# Nanobody variants against the PksJ carrier domain

The target is the carrier domain of polyketide synthase PksJ from Bacillus subtilis.

Target sequence: SSLEASLSNMVSAILKVNSEDIDVNTELSEYGFDSVTFTVFTNKINEEFQLELTPTIFFEYGSLHSLAEYLTVEH

Starting nanobody, numbered sequentially along its chain: EVQLVESGGGLVQPGGSLTLSCAASGSTFIFDVMAWYRQAPGKKRELVAGITSSGRAGYMDSVKGRFTISRDNAKNSVYLQMNSLRAEDTAVYYCTAERWERGYRRTYQYWGQGTLVTVSS

Predicted starting complex, target first:
Amino acid sequence: SSLEASLSNMVSAILKVNSEDIDVNTELSEYGFDSVTFTVFTNKINEEFQLELTPTIFFEYGSLHSLAEYLTVEH
Amino acid sequence: EVQLVESGGGLVQPGGSLTLSCAASGSTFIFDVMAWYRQAPGKKRELVAGITSSGRAGYMDSVKGRFTISRDNAKNSVYLQMNSLRAEDTAVYYCTAERWERGYRRTYQYWGQGTLVTVSS
């Protein structure tokens, strides 16, 4: 989806990897996210979609697919 | 008003264990997530572990396998069992609790005052 593509592009920019190497169903923790990068990602999501999430959201929605589904339901 | 009170911090030798506790008062609802952050001197505050209302736990790689988070929804409490402690775990540990408000795209996040953990020989 376009939402998954937007999220993948953000992850690509943060981790400096090709978006083609990002599997939307893989747990984000498997890509080497740490507290700093989860926070940066959360801030980008908040800015783009006008939200007030914290990094703890990824404990519930730990893949881009699951996060995108959550964000779609809220819209 | 929601208040979070941490306890269980102290001085421990490397390889030792501590259990941190945090109790929330002033609310009758179940928080969507409860979590622990820590801040070492001169460092940014960092997320350590979190646990959802359904009991799904998550950990940052630096503590995975050594720390265990749990919660008791009836007591509005969260716990952090810390084993195999290292000098790098020295920090003030903060309890947080969050309520996710979907209609207003907001997260209400509450913070405790912190409890100091020192790992030193």
């Amino acid at each position: 989806s376009s939402l998954e593509a937007s999220l993948s592009n953000m992850v690509s920019a943060i981790l400096k990897v090709n978006s083609e190497d990002i599997d939307v169903n893989t747990e984000l923790s498997e890509y080497g996210f740490d507290s700093v990068t989860f926070t940066v990602f959360t801030n980008k999501i908040n800015e783009e979609f006008q939200l007030e999430l914290t990094p703890t959201i990824f404990f519930e929605y730990g893949s881009l697919h699951s996060l995108a589904e959550y964000l779609t339901v809220e819209h | 008003e929601v208040q979070l009170v941490e306890s269980g911090g102290g001085l421990v030798q490397p390889g030792g264990s501590l259990t941190l506790s945090c109790a929330a008062s002033g609310s009758t609802f179940i928080f969507d997530v409860m979590a622990w952050y820590r801040q070492a001197p001169g460092k940014k505050r960092e997320l350590v572990a979190g646990i959802t209302s359904s009991g799904r736990a998550g950990y940052m790689d630096s503590v995975k396998g050594r720390f265990t988070i749990s919660r008791d929804n009836a007591k509005n409490s969260v716990y952090l069992q810390m084993n195999s402690l290292r000098a790098e775990d020295t920090a003030v540990y903060y309890c947080t609790a969050e309520r996710w408000e979907r209609g207003y795209r907001r997260t209400y996040q509450y913070w405790g005052q912190g409890t100091l953990v020192t790992v030193s020989s």

Every structure and outcome here is a computed prediction about the interface, not a laboratory measurement.

## Step 1: G58->I/E98->N/T107->L

In the binder's CDR2, G58 grazes target F59. In CDR3, E98 hydrogen-bonds to target T54 and T56, while T107 bonds to the backbone of target E52 and rests on T54.

The modelled interaction gets much weaker, and the starting design remains the template. No reliable pose emerges. Lost hydrogen bonds or crowding could be responsible, but the three swaps cannot be separated.

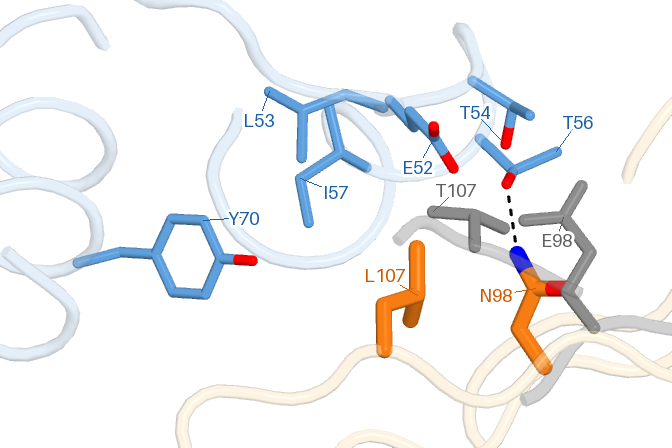
E98->N/T107->L, with old side chains gray, new ones orange and target residues, including E52, T54 and T56, blue. These views use one predicted model apiece and draw its polar contacts as dashes; some don't hold up in repeat predictions, and the text doesn't count them.

## Step 2: R106->N/Q109->H

Both swaps lie in CDR3, where R106 leans on target E52 and Q109 just reaches target T54.

The result is a far weaker modelled interaction. Binder H109 packs against target T54, but N106 holds no steady contact and the pose shifts. Binder M60 leaves target D34, S35 and F38, while binder D61 approaches the similarly charged D34. Lost packing and charge repulsion are plausible costs.

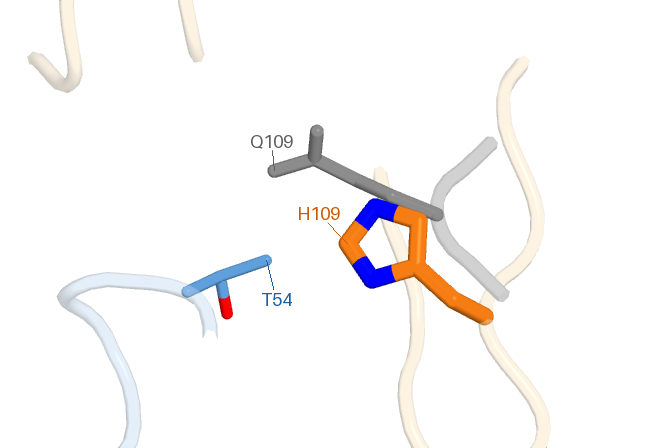
Q109->H beside target T54.

## Step 3: V33->T/G58->Y/T107->R

V33 in CDR1 sits against target T56. Binder G58 skims target F59, and binder T107 holds target E52 and T54.

The modelled interaction weakens sharply, with no trustworthy pose to inspect. Tyrosine and arginine may be too bulky here, though no single swap can be blamed.

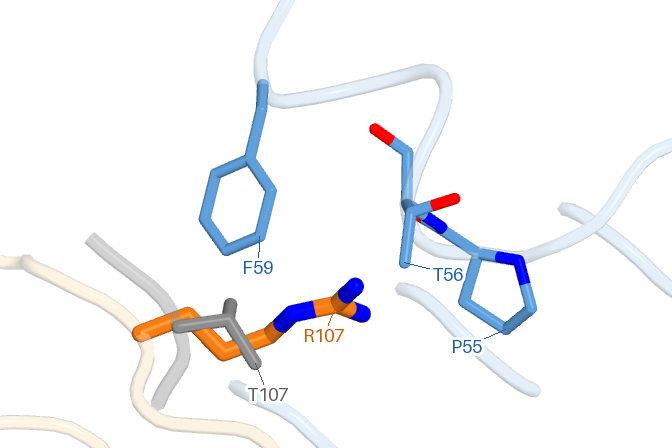
T107->R near target P55, T56 and F59, with the old binder laid onto the new pose.

## Step 4: G58->R/W100->Y

Binder G58 has only a glancing contact with target F59, whereas W100 in CDR3 lies against target I57 and E60.

This pair makes the modelled interaction weaker. Binder R58 forms a salt bridge with target E27 and engages F59, and binder Y100 keeps the tryptophan's partners. However, binder R105 loses its backbone pairing with target E52, and binder L47 and E98 lose some packing. The new contacts apparently fail to repay those losses.

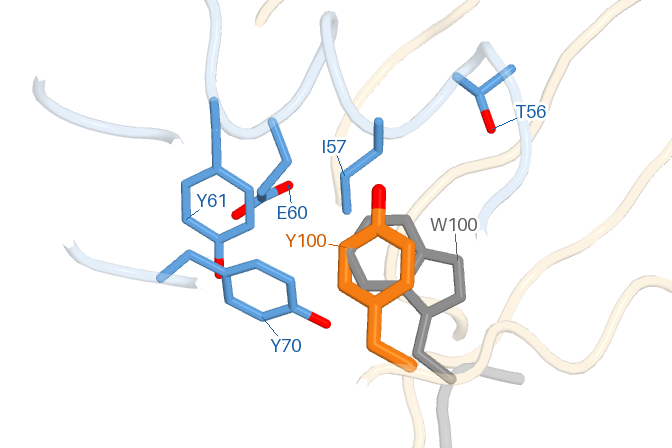
W100->Y among target T56, I57, E60 and Y61.

## Step 5: G50->M/R105->N/R106->H

G50 in CDR2 brushes target F59. In CDR3, R105 touches target L51, bonds to H75 and pairs backbones with E52, which binder R106 also contacts.

The modelled interaction becomes much weaker, and the binder cannot be placed with confidence. Crowding at position 50 or a loosened CDR3 could each explain this.

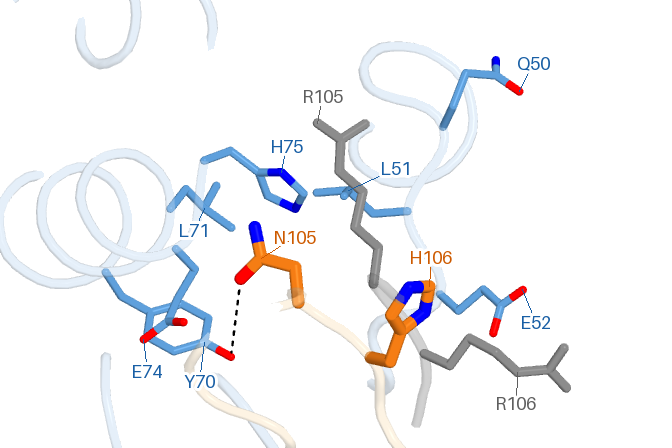
R105->N/R106->H near target L51, E52 and H75.

## Step 6: R56->K/R99->K

R56 in CDR2 forms a salt bridge with target E60 and hydrogen-bonds to its backbone. R99 in CDR3 has no steady partner on the target.

The modelled interaction gets stronger, and this variant becomes the template. Binder K56 keeps the hydrogen bond without the salt bridge, and K99 still makes no lasting contact. Both swaps preserve positive charge, and the contacts do not explain the gain.

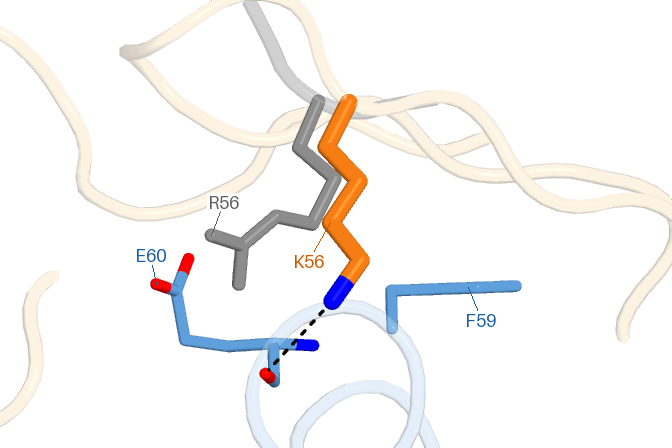
R56->K beside target F59 and E60.

## Step 7: F29->S/W100->Y/Y104->G

Neither F29 in CDR1 nor Y104 in CDR3 touches the target consistently. Binder W100 rests on target I57 and E60.

Together the swaps strengthen the modelled interaction, and all three enter the template. Binder G104 now bonds through its backbone to target Y70 and the E52 backbone. Binder Y100 hydrogen-bonds to target T56 and I57, although binder K56 releases target E60. Glycine's flexibility may let CDR3 settle closer, but this step does not isolate its effect.

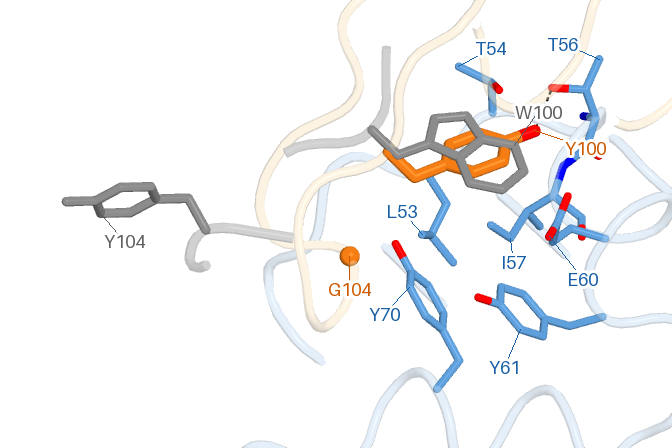
W100->Y/Y104->G with target T56, I57, E60 and Y70.

## Step 8: T107->W

In the new template, binder T107 hydrogen-bonds to the backbone of target E52 and packs against T54.

This single swap leaves the modelled interaction far weaker. Binder W107 pairs backbones with target E52 and reaches L53 and I57, but binder Y37 and Y100 lose their hold on target T56. The large ring probably disturbs the surrounding fit, and it lacks threonine's hydroxyl.

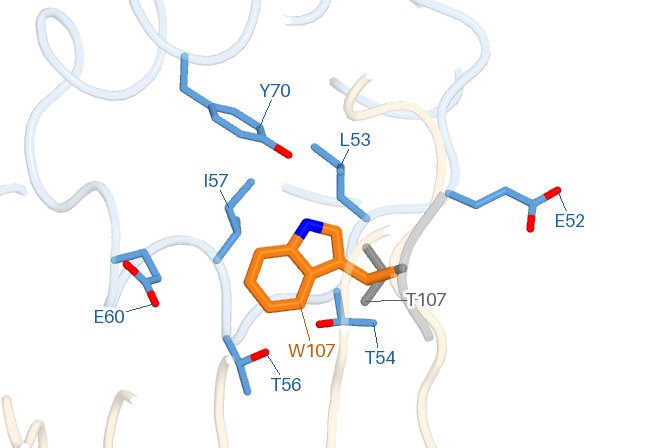
T107->W among target E52, L53, T54 and I57.

## Step 9: Q109->L

Q109, late in CDR3, makes only slight contact with target T54.

With leucine there, the modelled interaction gets much weaker. The local contact stays slight. Elsewhere, binder L47 and K56 gain contacts while Y37, T52 and M60 lose some. Glutamine may help position the loop, but its own target contact does not explain so large an effect.

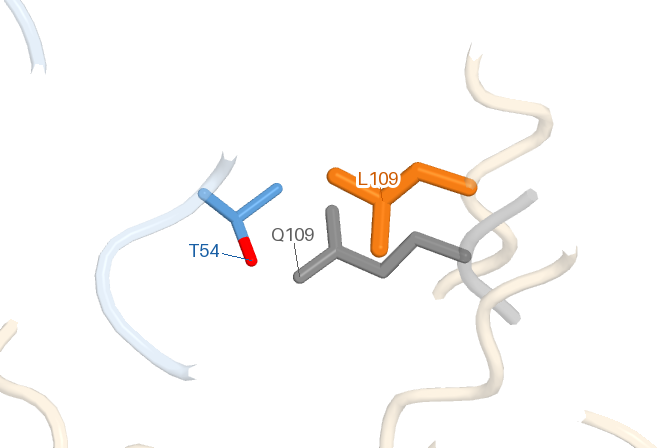
Q109->L next to target T54.

## Step 10: G50->V/T107->H

Binder G50 lies at the edge of target F59, and binder T107 engages target T54 and the E52 backbone.

A large weakening of the modelled interaction follows. Binder H107 keeps threonine's contacts, and V50 presses on target T56 and F59. Meanwhile, binder Y37 loses target T56 and binder L47 loses target F59. Valine may displace these neighbours, though histidine's bulk could also contribute.

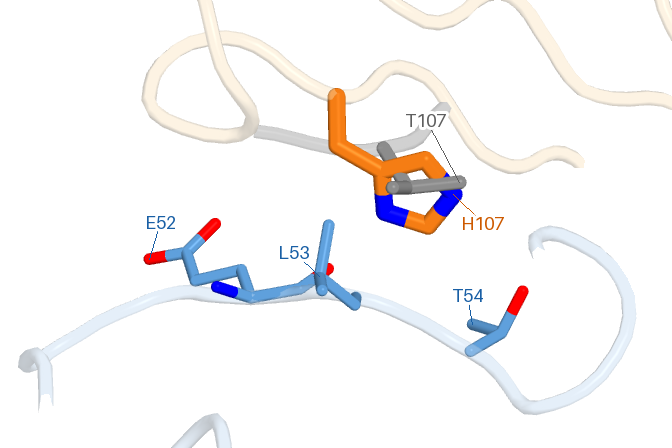
T107->H beside target E52, L53 and T54.

## Step 11: G103->N

G103 in CDR3 lightly touches target L51, Y70 and L71.

The modelled interaction is about unchanged, so the template keeps glycine. Binder N103 bonds to the backbones of target Y70, V73 and H75, but binder E101 loses its bond to target Y70, and binder D32 nears the like charge of target E60. Gains and losses seem to cancel.

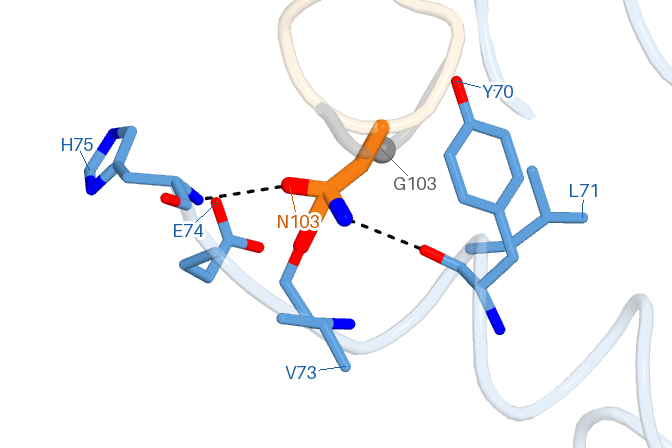
G103->N near target Y70, L71, V73 and H75.

## Step 12: A35->N/Y100->V

A35 in CDR1 just meets target T56. Binder Y100 hydrogen-bonds to target T56 and I57 and lies against the latter.

The modelled interaction comes out far weaker, without a dependable pose. Valine may be too short to replace the aromatic ring, or asparagine may fit poorly in alanine's space.

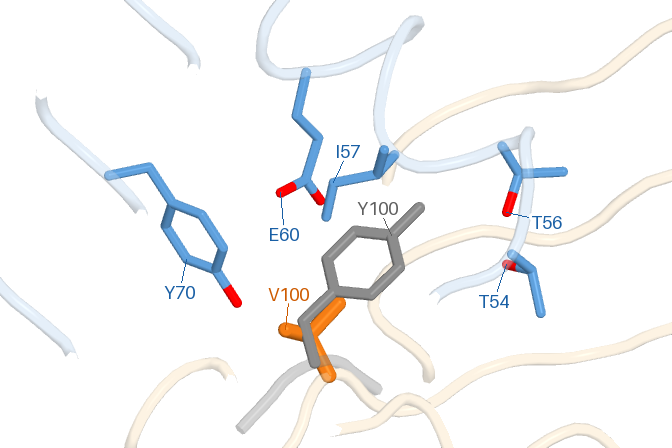
Y100->V with target T56, I57 and E60.

## Step 13: S29->F/A57->T/Y100->W

S29 in CDR1 and A57 in CDR2 have no stable target contacts, while binder Y100 engages target T56 and I57.

The modelled interaction holds roughly level, and the template stays. Binder W100 packs against target I57 and E60, and binder T52, S54 and K56 gain hydrogen bonds to that glutamate. Binder E101 and G104 lose their bonds to target Y70, which may offset the gains.

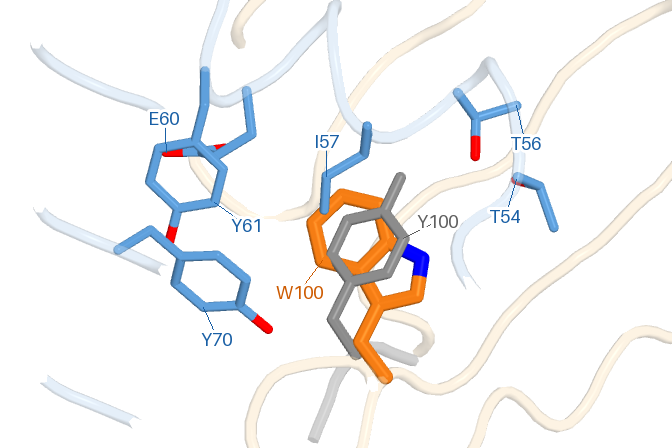
Y100->W near target I57, E60 and Y70.

## Step 14: G50->V/R105->F

Binder G50 grazes target F59, and in this template binder R105 only skims target L51 and E52.

These swaps weaken the modelled interaction greatly. Binder F105 rests on target L51 and H75 and pairs backbones with E52. Binder V50 again presses on target T56 and F59, while binder Y37 and T52 lose packing. The resemblance to step 10 suggests crowding at position 50, although losing arginine may matter too.

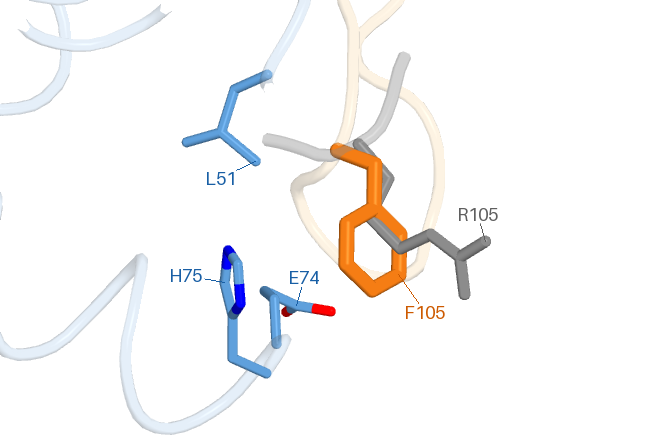
R105->F beside target L51, E74 and H75.

## Step 15: Y100->W

Binder Y100, which bonds to target T56 and I57 and packs against I57, now changes alone.

The modelled interaction gets slightly stronger, and tryptophan joins the template. It gives up tyrosine's hydrogen bonds but covers both target I57 and E60, while binder K56 and R105 regain bonds to target E60 and H75, respectively. Broader packing may narrowly outweigh the lost bonds. This also suggests that step 7 owes its gain to F29->S, Y104->G or both.

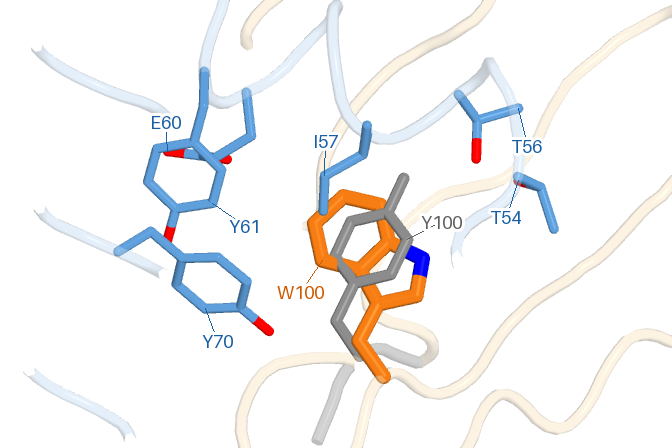
Y100->W among target T56, I57, E60 and Y61.

## Step 16: V33->Y/G103->M

Binder V33 packs against target T56, and binder G103 brushes target L51, Y70, L71 and E74.

The modelled interaction turns much weaker, and the template is retained. No convincing pose is predicted. Both swaps add bulk, so crowding at either site is possible.

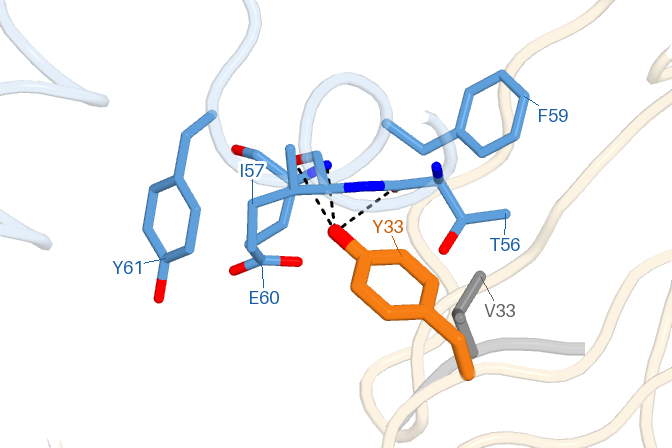
V33->Y near target T56, F59 and E60.

## The best design

The template from step 15 ranks highest. It carries F29->S/R56->K/R99->K/Y104->G, and its modelled interaction is far stronger than the starting design's.

Final sequence: EVQLVESGGGLVQPGGSLTLSCAASGSTSIFDVMAWYRQAPGKKRELVAGITSSGKAGYMDSVKGRFTISRDNAKNSVYLQMNSLRAEDTAVYYCTAEKWERGGRRTYQYWGQGTLVTVSS

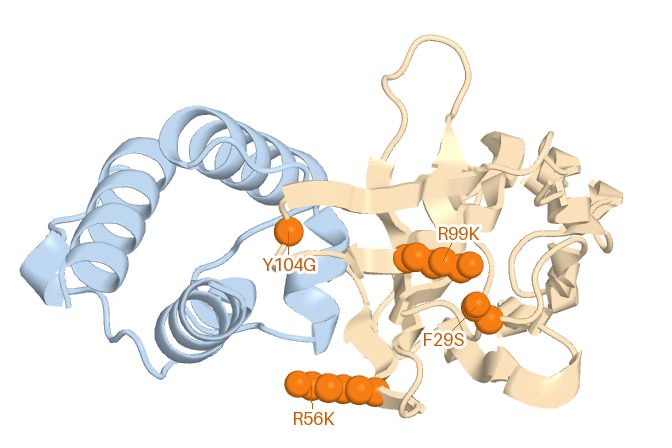
The final complex, with the target pale blue, the binder pale orange and side chains that differ from the start as orange spheres.

## What this target wants from a binder

The predictions favor close packing along the target helix from P55 to E60, supplied by binder V33, L47, T52, M60 and an aromatic residue at 100, where tryptophan slightly leads tyrosine. Binder M60 also reaches target D34, S35 and F38.

They also favor a set of polar anchors. Binder E98 bonds to target T54 and T56, binder K56 to the backbone of target E60, and binder R105 to target H75. A flexible glycine at 104 and a compact threonine at 107 hold the backbone of target E52.

The predictions disfavor larger residues at binder position 107 and the tested replacements of Q109. Variants that enlarge binder G50 or G58, or replace V33, also fare poorly, though always alongside other swaps. Overall, they favor side chains that preserve the existing fit over those that add contacts at their neighbours' expense.